The target is a Rieske (2Fe-2S) protein from Planctomycetota.

Target sequence: MVREMESTGKPAKRYITVAHLEELPEGGSLLVQKDGHDIALFRVQDEVFAMSDLCPHMGDSLSAGQLWEGTIICPRHMWAFRLKDGVCEDVPNLRATLYEVRLVEGEIQVALPPERPPLSAETGECGDCNCGR

Starting minibinder sequence: SSEAKSALLEIFRELGISENALDDSYRWASERVKEKNLYDLASLYLSAARQGISMDDFVYLVRGEYSVKEIVVLKKAIIRAQQ

The predicted pose of the binder on its target:
Amino acid sequence: MVREMESTGKPAKRYITVAHLEELPEGGSLLVQKDGHDIALFRVQDEVFAMSDLCPHMGDSLSAGQLWEGTIICPRHMWAFRLKDGVCEDVPNLRATLYEVRLVEGEIQVALPPERPPLSAETGECGDCNCGR
Amino acid sequence: SSEAKSALLEIFRELGISENALDDSYRWASERVKEKNLYDLASLYLSAARQGISMDDFVYLVRGEYSVKEIVVLKKAIIRAQQ
């Protein structure tokens, strides 16, 4: 009972449904916006991968790129990111942000980071100004 | 084919690919893209590189004329040979 508490201040990982498998054909890509994240989904050889849609190079849409030999090719400069670990094959110290994926009864579920970031994103009350978001 | 292979390998040498990696890079790339298309694109890149154009700028300039596959195969052939 007490062991289910997040008493350390670290929120538990949560999975949310972002799409259904029938929305993502084999060899396909899908962009889903959930909980303020732009999530790129890919289906390759019956496996589903999820990553941030924002290419870490210049912010281009990874879901708009092309899948090739276990990578997603960003459309701008054709940098290749491995689907399994996010490593950029053009610049190996750069990574796309991956999310954990599970399939539950035809649902694609993705583990997102905790909703509340550390205190560095405090709700400094500049009213509704963008400096707080 | 042996004439086309030799011409492409010479471009790879001029791009700085070591002798030990030439055959592997050629074999890997030619399994994926026709030799003539590889040669044309590699020649164009060699010209651009000699003028100080980066690989990223080169890719941006040719992406309307060459397919993603052709461009990526050239890039990876060069990257593989430099490891």

All structures and binding outcomes described here come from computational prediction, not from measurement.

## Candidate 1: Lys75 to Asn

With binder Lys75 to Asn, predicted affinity is flagged as sharply down. From helix 5, Lys75 hydrogen-bonds to the backbone of target His77 and Met78 and forms a salt bridge with target Asp90. Asn75 makes only a hydrogen bond to Asp90. The neutral amide cannot pair charges and is probably too short to reach the target backbone. The starting design remains the baseline.

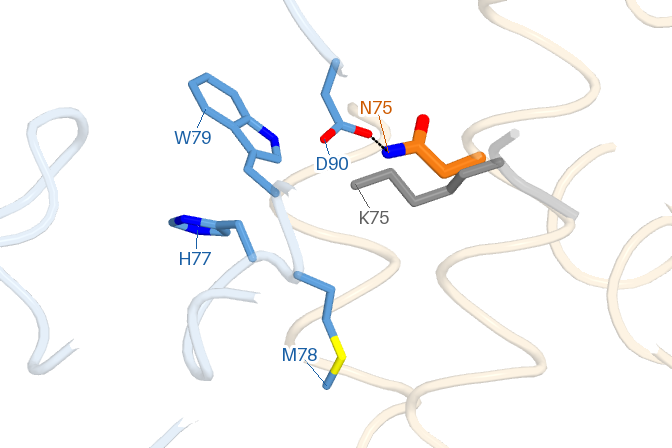
Binder Lys75 to Asn, with the old side chain in gray, the new one in orange, and target His77, Met78, Trp79 and Asp90 in blue. Each close-up shows one of several predicted models, with close polar atoms joined by dashes; the text follows the consensus of the predictions, so the two can differ.

## Candidate 2: Asp56 to Glu

Binder Asp56 to Glu versus the baseline gives a large advantage in predicted binding to the baseline. Asp56, in helix 4, rests against target His77 and Trp79 and hydrogen-bonds to the latter. Glu56 still meets His77 but leaves Trp79 and bonds to target His57. Binder Lys75 also settles against target Asp90 and loses its bond to the His77 backbone. The charge is unchanged, so the extra methylene is the likely problem, pushing the carboxylate out of place.

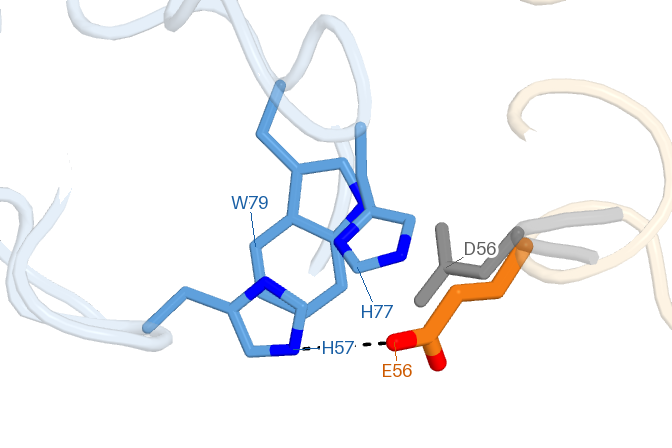
Binder Asp56 to Glu, with target His57, His77 and Trp79.

## Candidate 3: Arg32 to Met and Asp56 to Thr

The model suggests that binder Arg32 to Met with Asp56 to Thr leaves affinity far lower than before. In the baseline, Arg32 of helix 2 lies against target Trp68 and forms a salt bridge with target Glu69, while Asp56 engages target His77 and Trp79. The variant cannot be placed reliably on the target, so its contacts are unknown. Removing two charged interface residues plausibly accounts for the drop, but their shares cannot be separated.

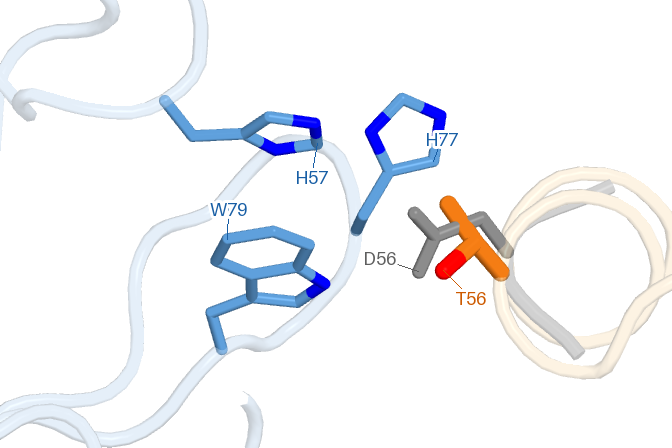
Binder Asp56 to Thr, with the variant overlaid on the baseline's pose beside target His57, His77 and Trp79.

## Candidate 4: Val73 to Glu

In the binder Val73 to Glu variant, predicted recognition of the target is poorer than in the baseline. Val73, in helix 5, sits against target Trp68. Glu73 keeps that contact and adds a hydrogen bond to it, but brings a negative charge close to target Glu69. Binder Trp28, Arg32 and Val72 all lose their packing with Trp68. Repulsion and a loosened cluster around the indole ring appear to outweigh the new bond, and Val73 stays.

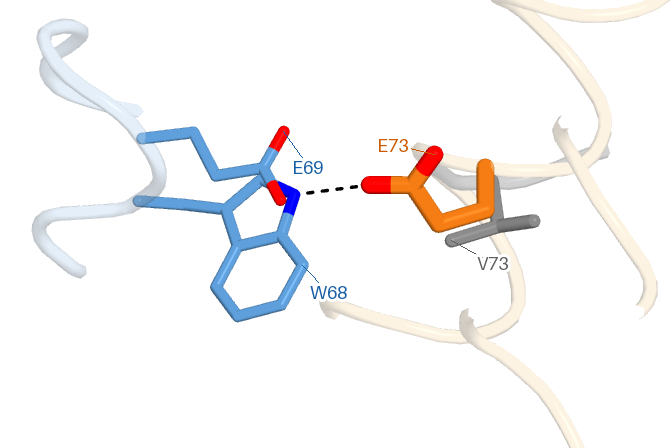
Binder Val73 to Glu, with target Trp68 and Glu69.

## Candidate 5: Arg27 to Glu

With binder Arg27 to Glu, predicted affinity is flagged as up. Neither side chain at this helix 2 position makes a lasting contact with the target, so the contacts do not explain the gain. A charge reversal might act through long-range electrostatics or the binder's own fold, though that is conjecture. Glu27 joins the baseline.

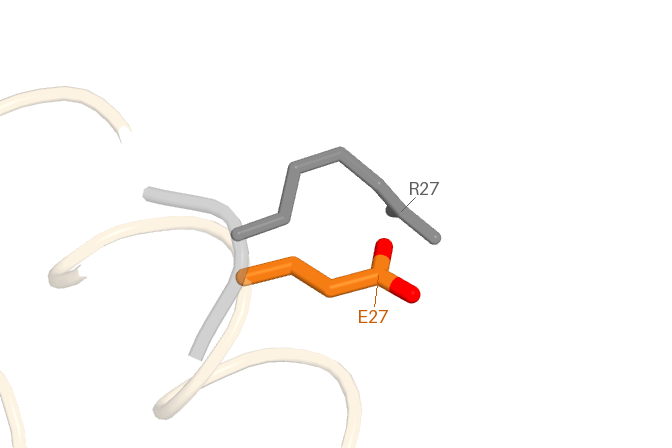
Binder Arg27 to Glu, with no target residue near enough to be drawn.

## Candidate 6: Lys69 to Gln and Lys75 to Arg

Set against the baseline, binder Lys69 to Gln with Lys75 to Arg is at a disadvantage in predicted binding. In helix 5, Lys69 leans on target Trp68, whereas Gln69 only grazes it. Arg75 keeps the bond to the target His77 backbone and contacts target Trp79, but gives up the bond to the target Met78 backbone and the salt bridge with target Asp90. Binder Lys76 pairs with Asp90 instead. The broad guanidinium may fit less well than lysine's compact amine, although either substitution could be responsible. Neither is kept.

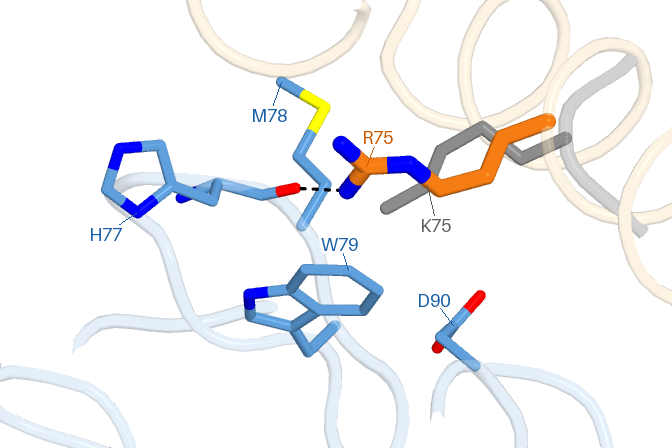
Binder Lys75 to Arg, with target His77, Met78, Trp79 and Asp90.

## Candidate 7: Asp56 to Ile and Gln83 to Gly

The model suggests that binder Asp56 to Ile with Gln83 to Gly leaves affinity much lower than before. Ile56 still fits against target His77 and Trp79, but its hydrocarbon side chain cannot make aspartate's hydrogen bond to Trp79. Gln83, at the binder's C-terminus, only brushes target Glu89 and Pro92, and glycine makes no stable contact. The lost polar bond at position 56 is the likelier cause, though the pair does not isolate it.

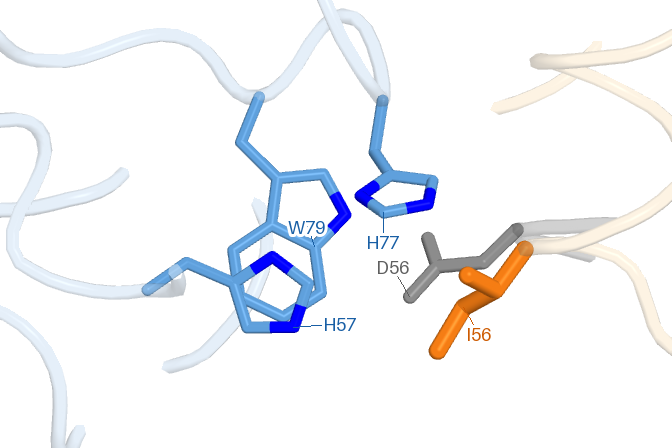
Binder Asp56 to Ile, with target His57, His77 and Trp79.

## Candidate 8: Tyr60 to Asp and Lys69 to Glu

In the variant with binder Tyr60 to Asp and Lys69 to Glu, predicted recognition of the target is improved over the baseline. Tyr60, in helix 4, has only a marginal contact with target Arg76, whereas Asp60 hydrogen-bonds to target His77. Binder Glu69 lies against target Trp68, as the lysine does, and binder loop residue Arg63 gains a contact with target Met78. A small acid plausibly suits the target's Arg76 and His77 loop, but neither substitution can take sole credit. Both are carried forward.

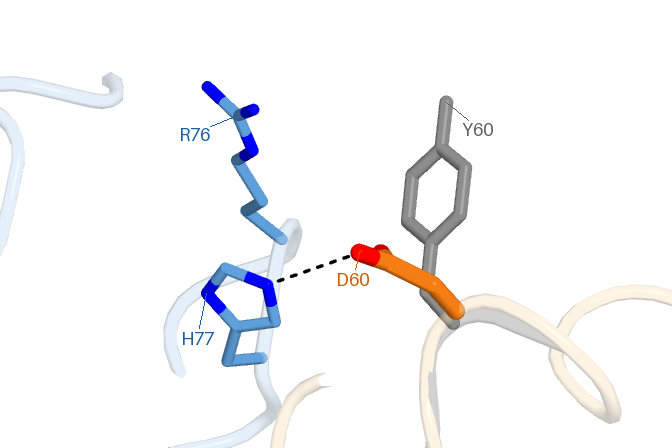
Binder Tyr60 to Asp, with target Arg76 and His77.

## Candidate 9: Ile79 to Leu

With binder Ile79 to Leu, predicted affinity comes out essentially flat. Both side chains reach from helix 5 to rest against target Asp90. They are nonpolar isomers, and this contact seems insensitive to where the chain branches. The baseline keeps Ile79.

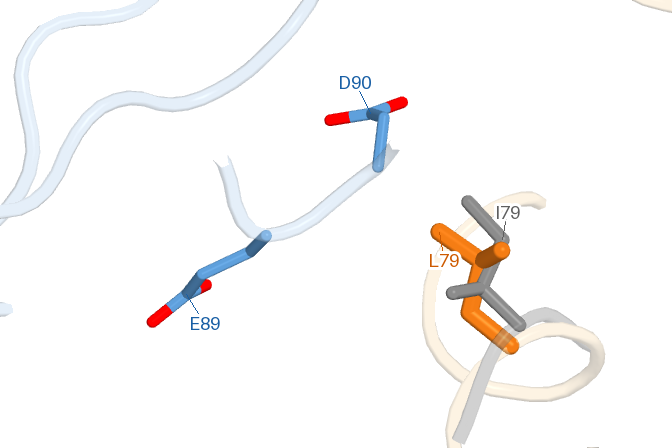
Binder Ile79 to Leu, with target Glu89 and Asp90.

## Candidate 10: Ile71 to Val

Binder Ile71 to Val versus the baseline is roughly a tie in predicted binding. Ile71, in helix 5, makes a hydrophobic contact with target Met78, and valine preserves it. Valine is one carbon smaller but also beta-branched, which suggests that the contact does not need the extra carbon. Ile71 is retained.

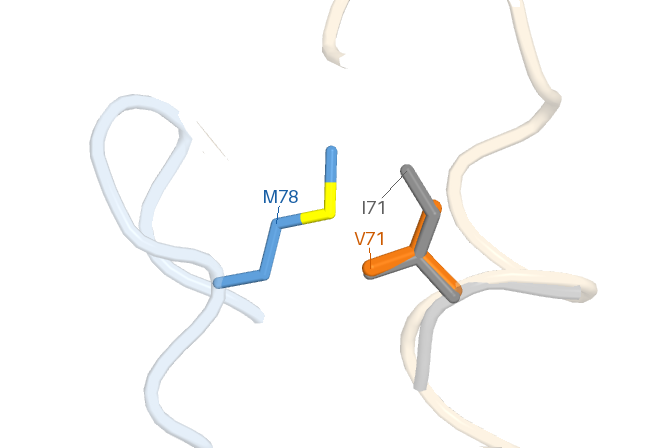
Binder Ile71 to Val, with target Met78.

## Candidate 11: Val59 to Leu

The model suggests that binder Val59 to Leu leaves affinity far below that of the baseline. Val59, in helix 4, nestles against target His77 and Met78. Leu59 loses Met78 and hardly meets His77, while binder Arg63 gains a hydrogen bond to the backbone of target Pro75. A larger residue making less contact suggests that it does not fit the space valine fills, despite their similar chemistry. Val59 stays.

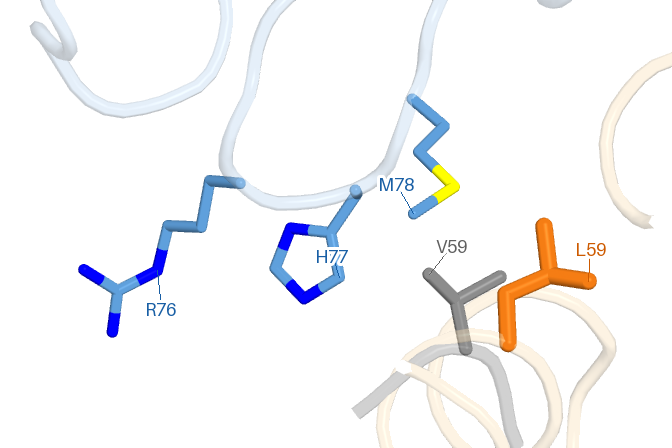
Binder Val59 to Leu, with target Arg76, His77 and Met78.

## Candidate 12: Arg32 to Leu and Lys76 to Pro

In the variant with binder Arg32 to Leu and Lys76 to Pro, predicted recognition is far poorer than in the baseline. Both original residues contact target Trp68, and each has a salt bridge: Arg32 with target Glu69, and Lys76 with target Glu89. No dependable bound arrangement emerges for the variant. Both positive charges are gone, and proline, which lacks a backbone NH, may also distort helix 5. Which change matters most is unresolved.

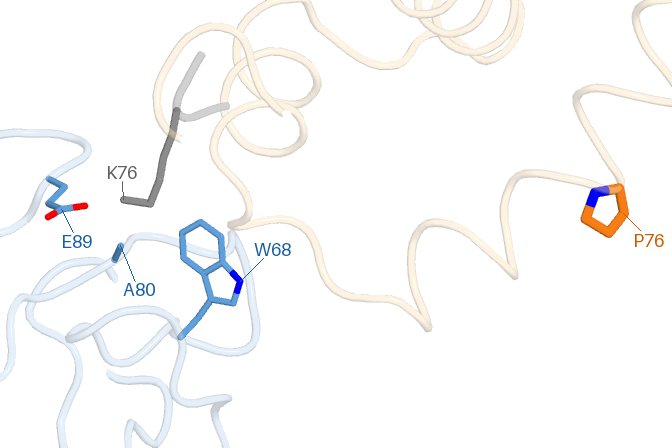
Binder Lys76 to Pro, with the variant overlaid on the baseline's pose beside target Trp68, Ala80 and Glu89.

## Candidate 13: Val72 to Arg

With binder Val72 to Arg, predicted affinity registers as up. Val72, in helix 5, contacts target Trp68 and Ile73. Arg72 keeps both and extends across the target to touch Ala80, hydrogen-bond to the Met78 backbone and form salt bridges with Glu89 and Asp90. Its aliphatic stem apparently does valine's job while its charged tip reaches an acidic loop. Arg72 joins the baseline.

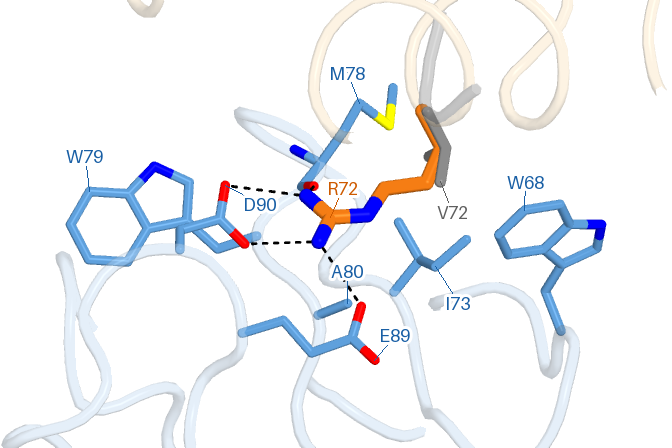
Binder Val72 to Arg, with target Trp68, Ile73, Met78, Trp79, Ala80, Glu89 and Asp90.

## Candidate 14: Asp56 to Tyr

Between binder Asp56 to Tyr and the baseline, predicted binding strongly favors the baseline. Asp56 now hydrogen-bonds to both target His57 and Trp79 while lying against His77 and Trp79. Tyr56 contacts the two histidines and bonds to His77, but loses both original hydrogen bonds. Binder Asp60 also loses its bond to His77, while binder Arg63 gains one to the target Pro75 backbone. The bulky ring probably disrupts a polar network that suits a short carboxylate.

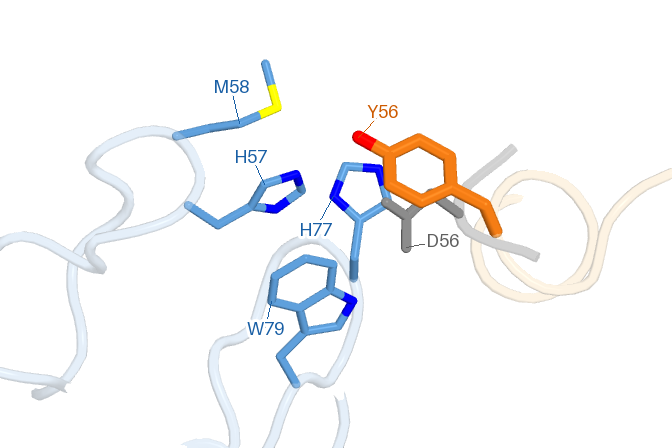
Binder Asp56 to Tyr, with target His57, Met58, His77 and Trp79.

## Candidate 15: Arg72 to Tyr and Ile79 to Met

The model suggests that binder Arg72 to Tyr with Ile79 to Met leaves affinity greatly reduced. Tyr72 covers target Trp68, Ile73, Met78 and Ala80, but lacks arginine's backbone hydrogen bond and its salt bridges to target Glu89 and Asp90. Met79 touches Asp90 just as isoleucine does. Binder Arg63 also comes away from Met78, and binder Glu69 loses a hydrogen bond to Trp68. The missing polar contacts at position 72 are the likeliest explanation, though Met79 may contribute. Neither substitution is kept.

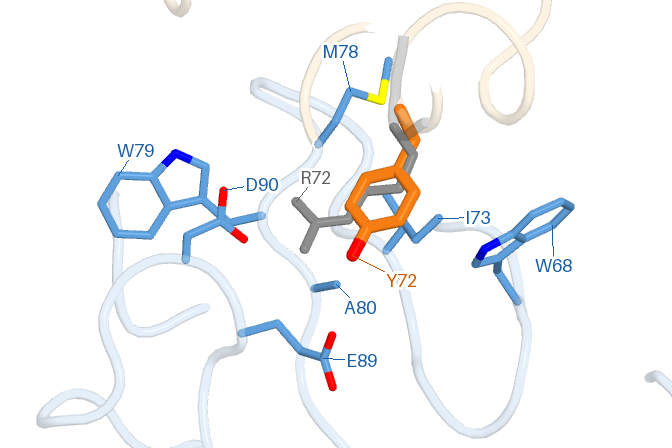
Binder Arg72 to Tyr, with target Trp68, Ile73, Met78, Trp79, Ala80, Glu89 and Asp90.

## Candidate 16: Ile71 to Met

In the binder Ile71 to Met variant, predicted recognition of the target is weaker than in the baseline. Both residues sit against target Met78, so the contacts alone do not account for the difference. Since valine is tolerated here, a compact beta-branched side chain may serve better than a long, flexible one. Ile71 stays.

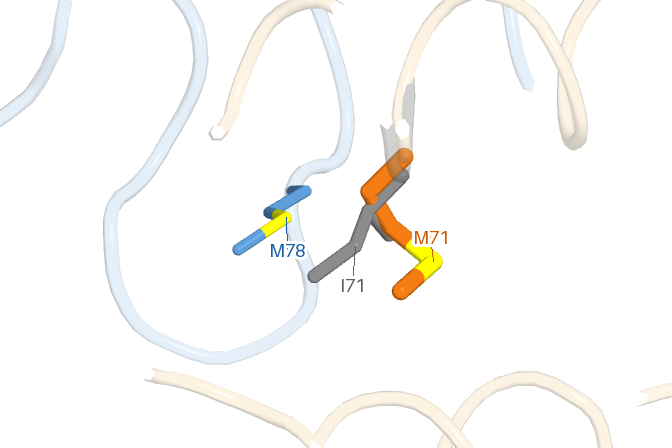
Binder Ile71 to Met, with target Met78.

## The resulting design

The best design overall is candidate 13, which carries Arg27 to Glu, Tyr60 to Asp, Lys69 to Glu and Val72 to Arg. Its predicted binding is far better than that of the starting design, and its interface is modelled with confidence.

Final sequence: SSEAKSALLEIFRELGISENALDDSYEWASERVKEKNLYDLASLYLSAARQGISMDDFVDLVRGEYSVEEIRVLKKAIIRAQQ

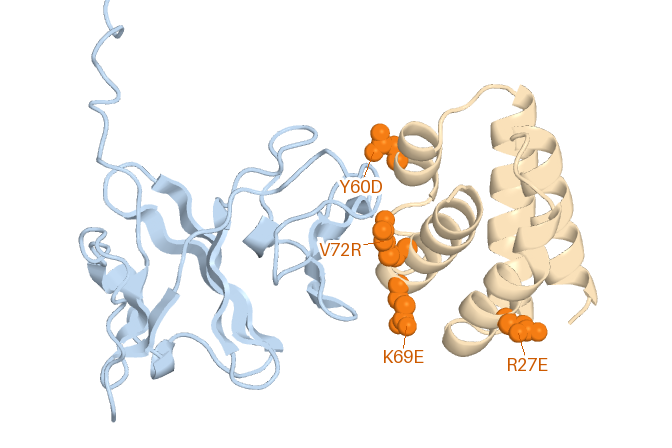
The whole final complex, with the target in pale blue, the binder in pale orange and the side chains that differ from the start as orange spheres.

## What this target wants from a binder

The predictions favor short acids on helix 4. Binder Asp56 hydrogen-bonds to target His57 and Trp79, and binder Asp60 bonds to target His77 and, in the final design, forms a salt bridge with target Arg76.

Opposite the target's acids, they favor long, positive side chains. Binder Arg72, Lys75 and Lys76 pair with the target's Glu89 and Asp90 loop, and the first two also bond to the target backbone. Binder Arg32 pairs with target Glu69.

Around target Met78, they favor compact, beta-branched hydrophobic residues: Val59 and either Ile or Val at binder position 71, alongside binder Val68, which no candidate varies. Target Trp68 is surrounded by binder Trp28, Arg32, Glu69, Arg72 and Val73. Binder position 79 accepts Ile or Leu, and Glu27 is preferred without any steady contact.

On the binder, the predictions argue against replacing Asp56, even with Glu, putting Leu at 59 or Met at 71, shortening Lys75 to Asn, or placing an acid at 73 near target Glu69. Uncharged residues at 32, Tyr at 72, Arg at 75 and Pro at 76 also look unfavorable, though that evidence comes only from paired substitutions.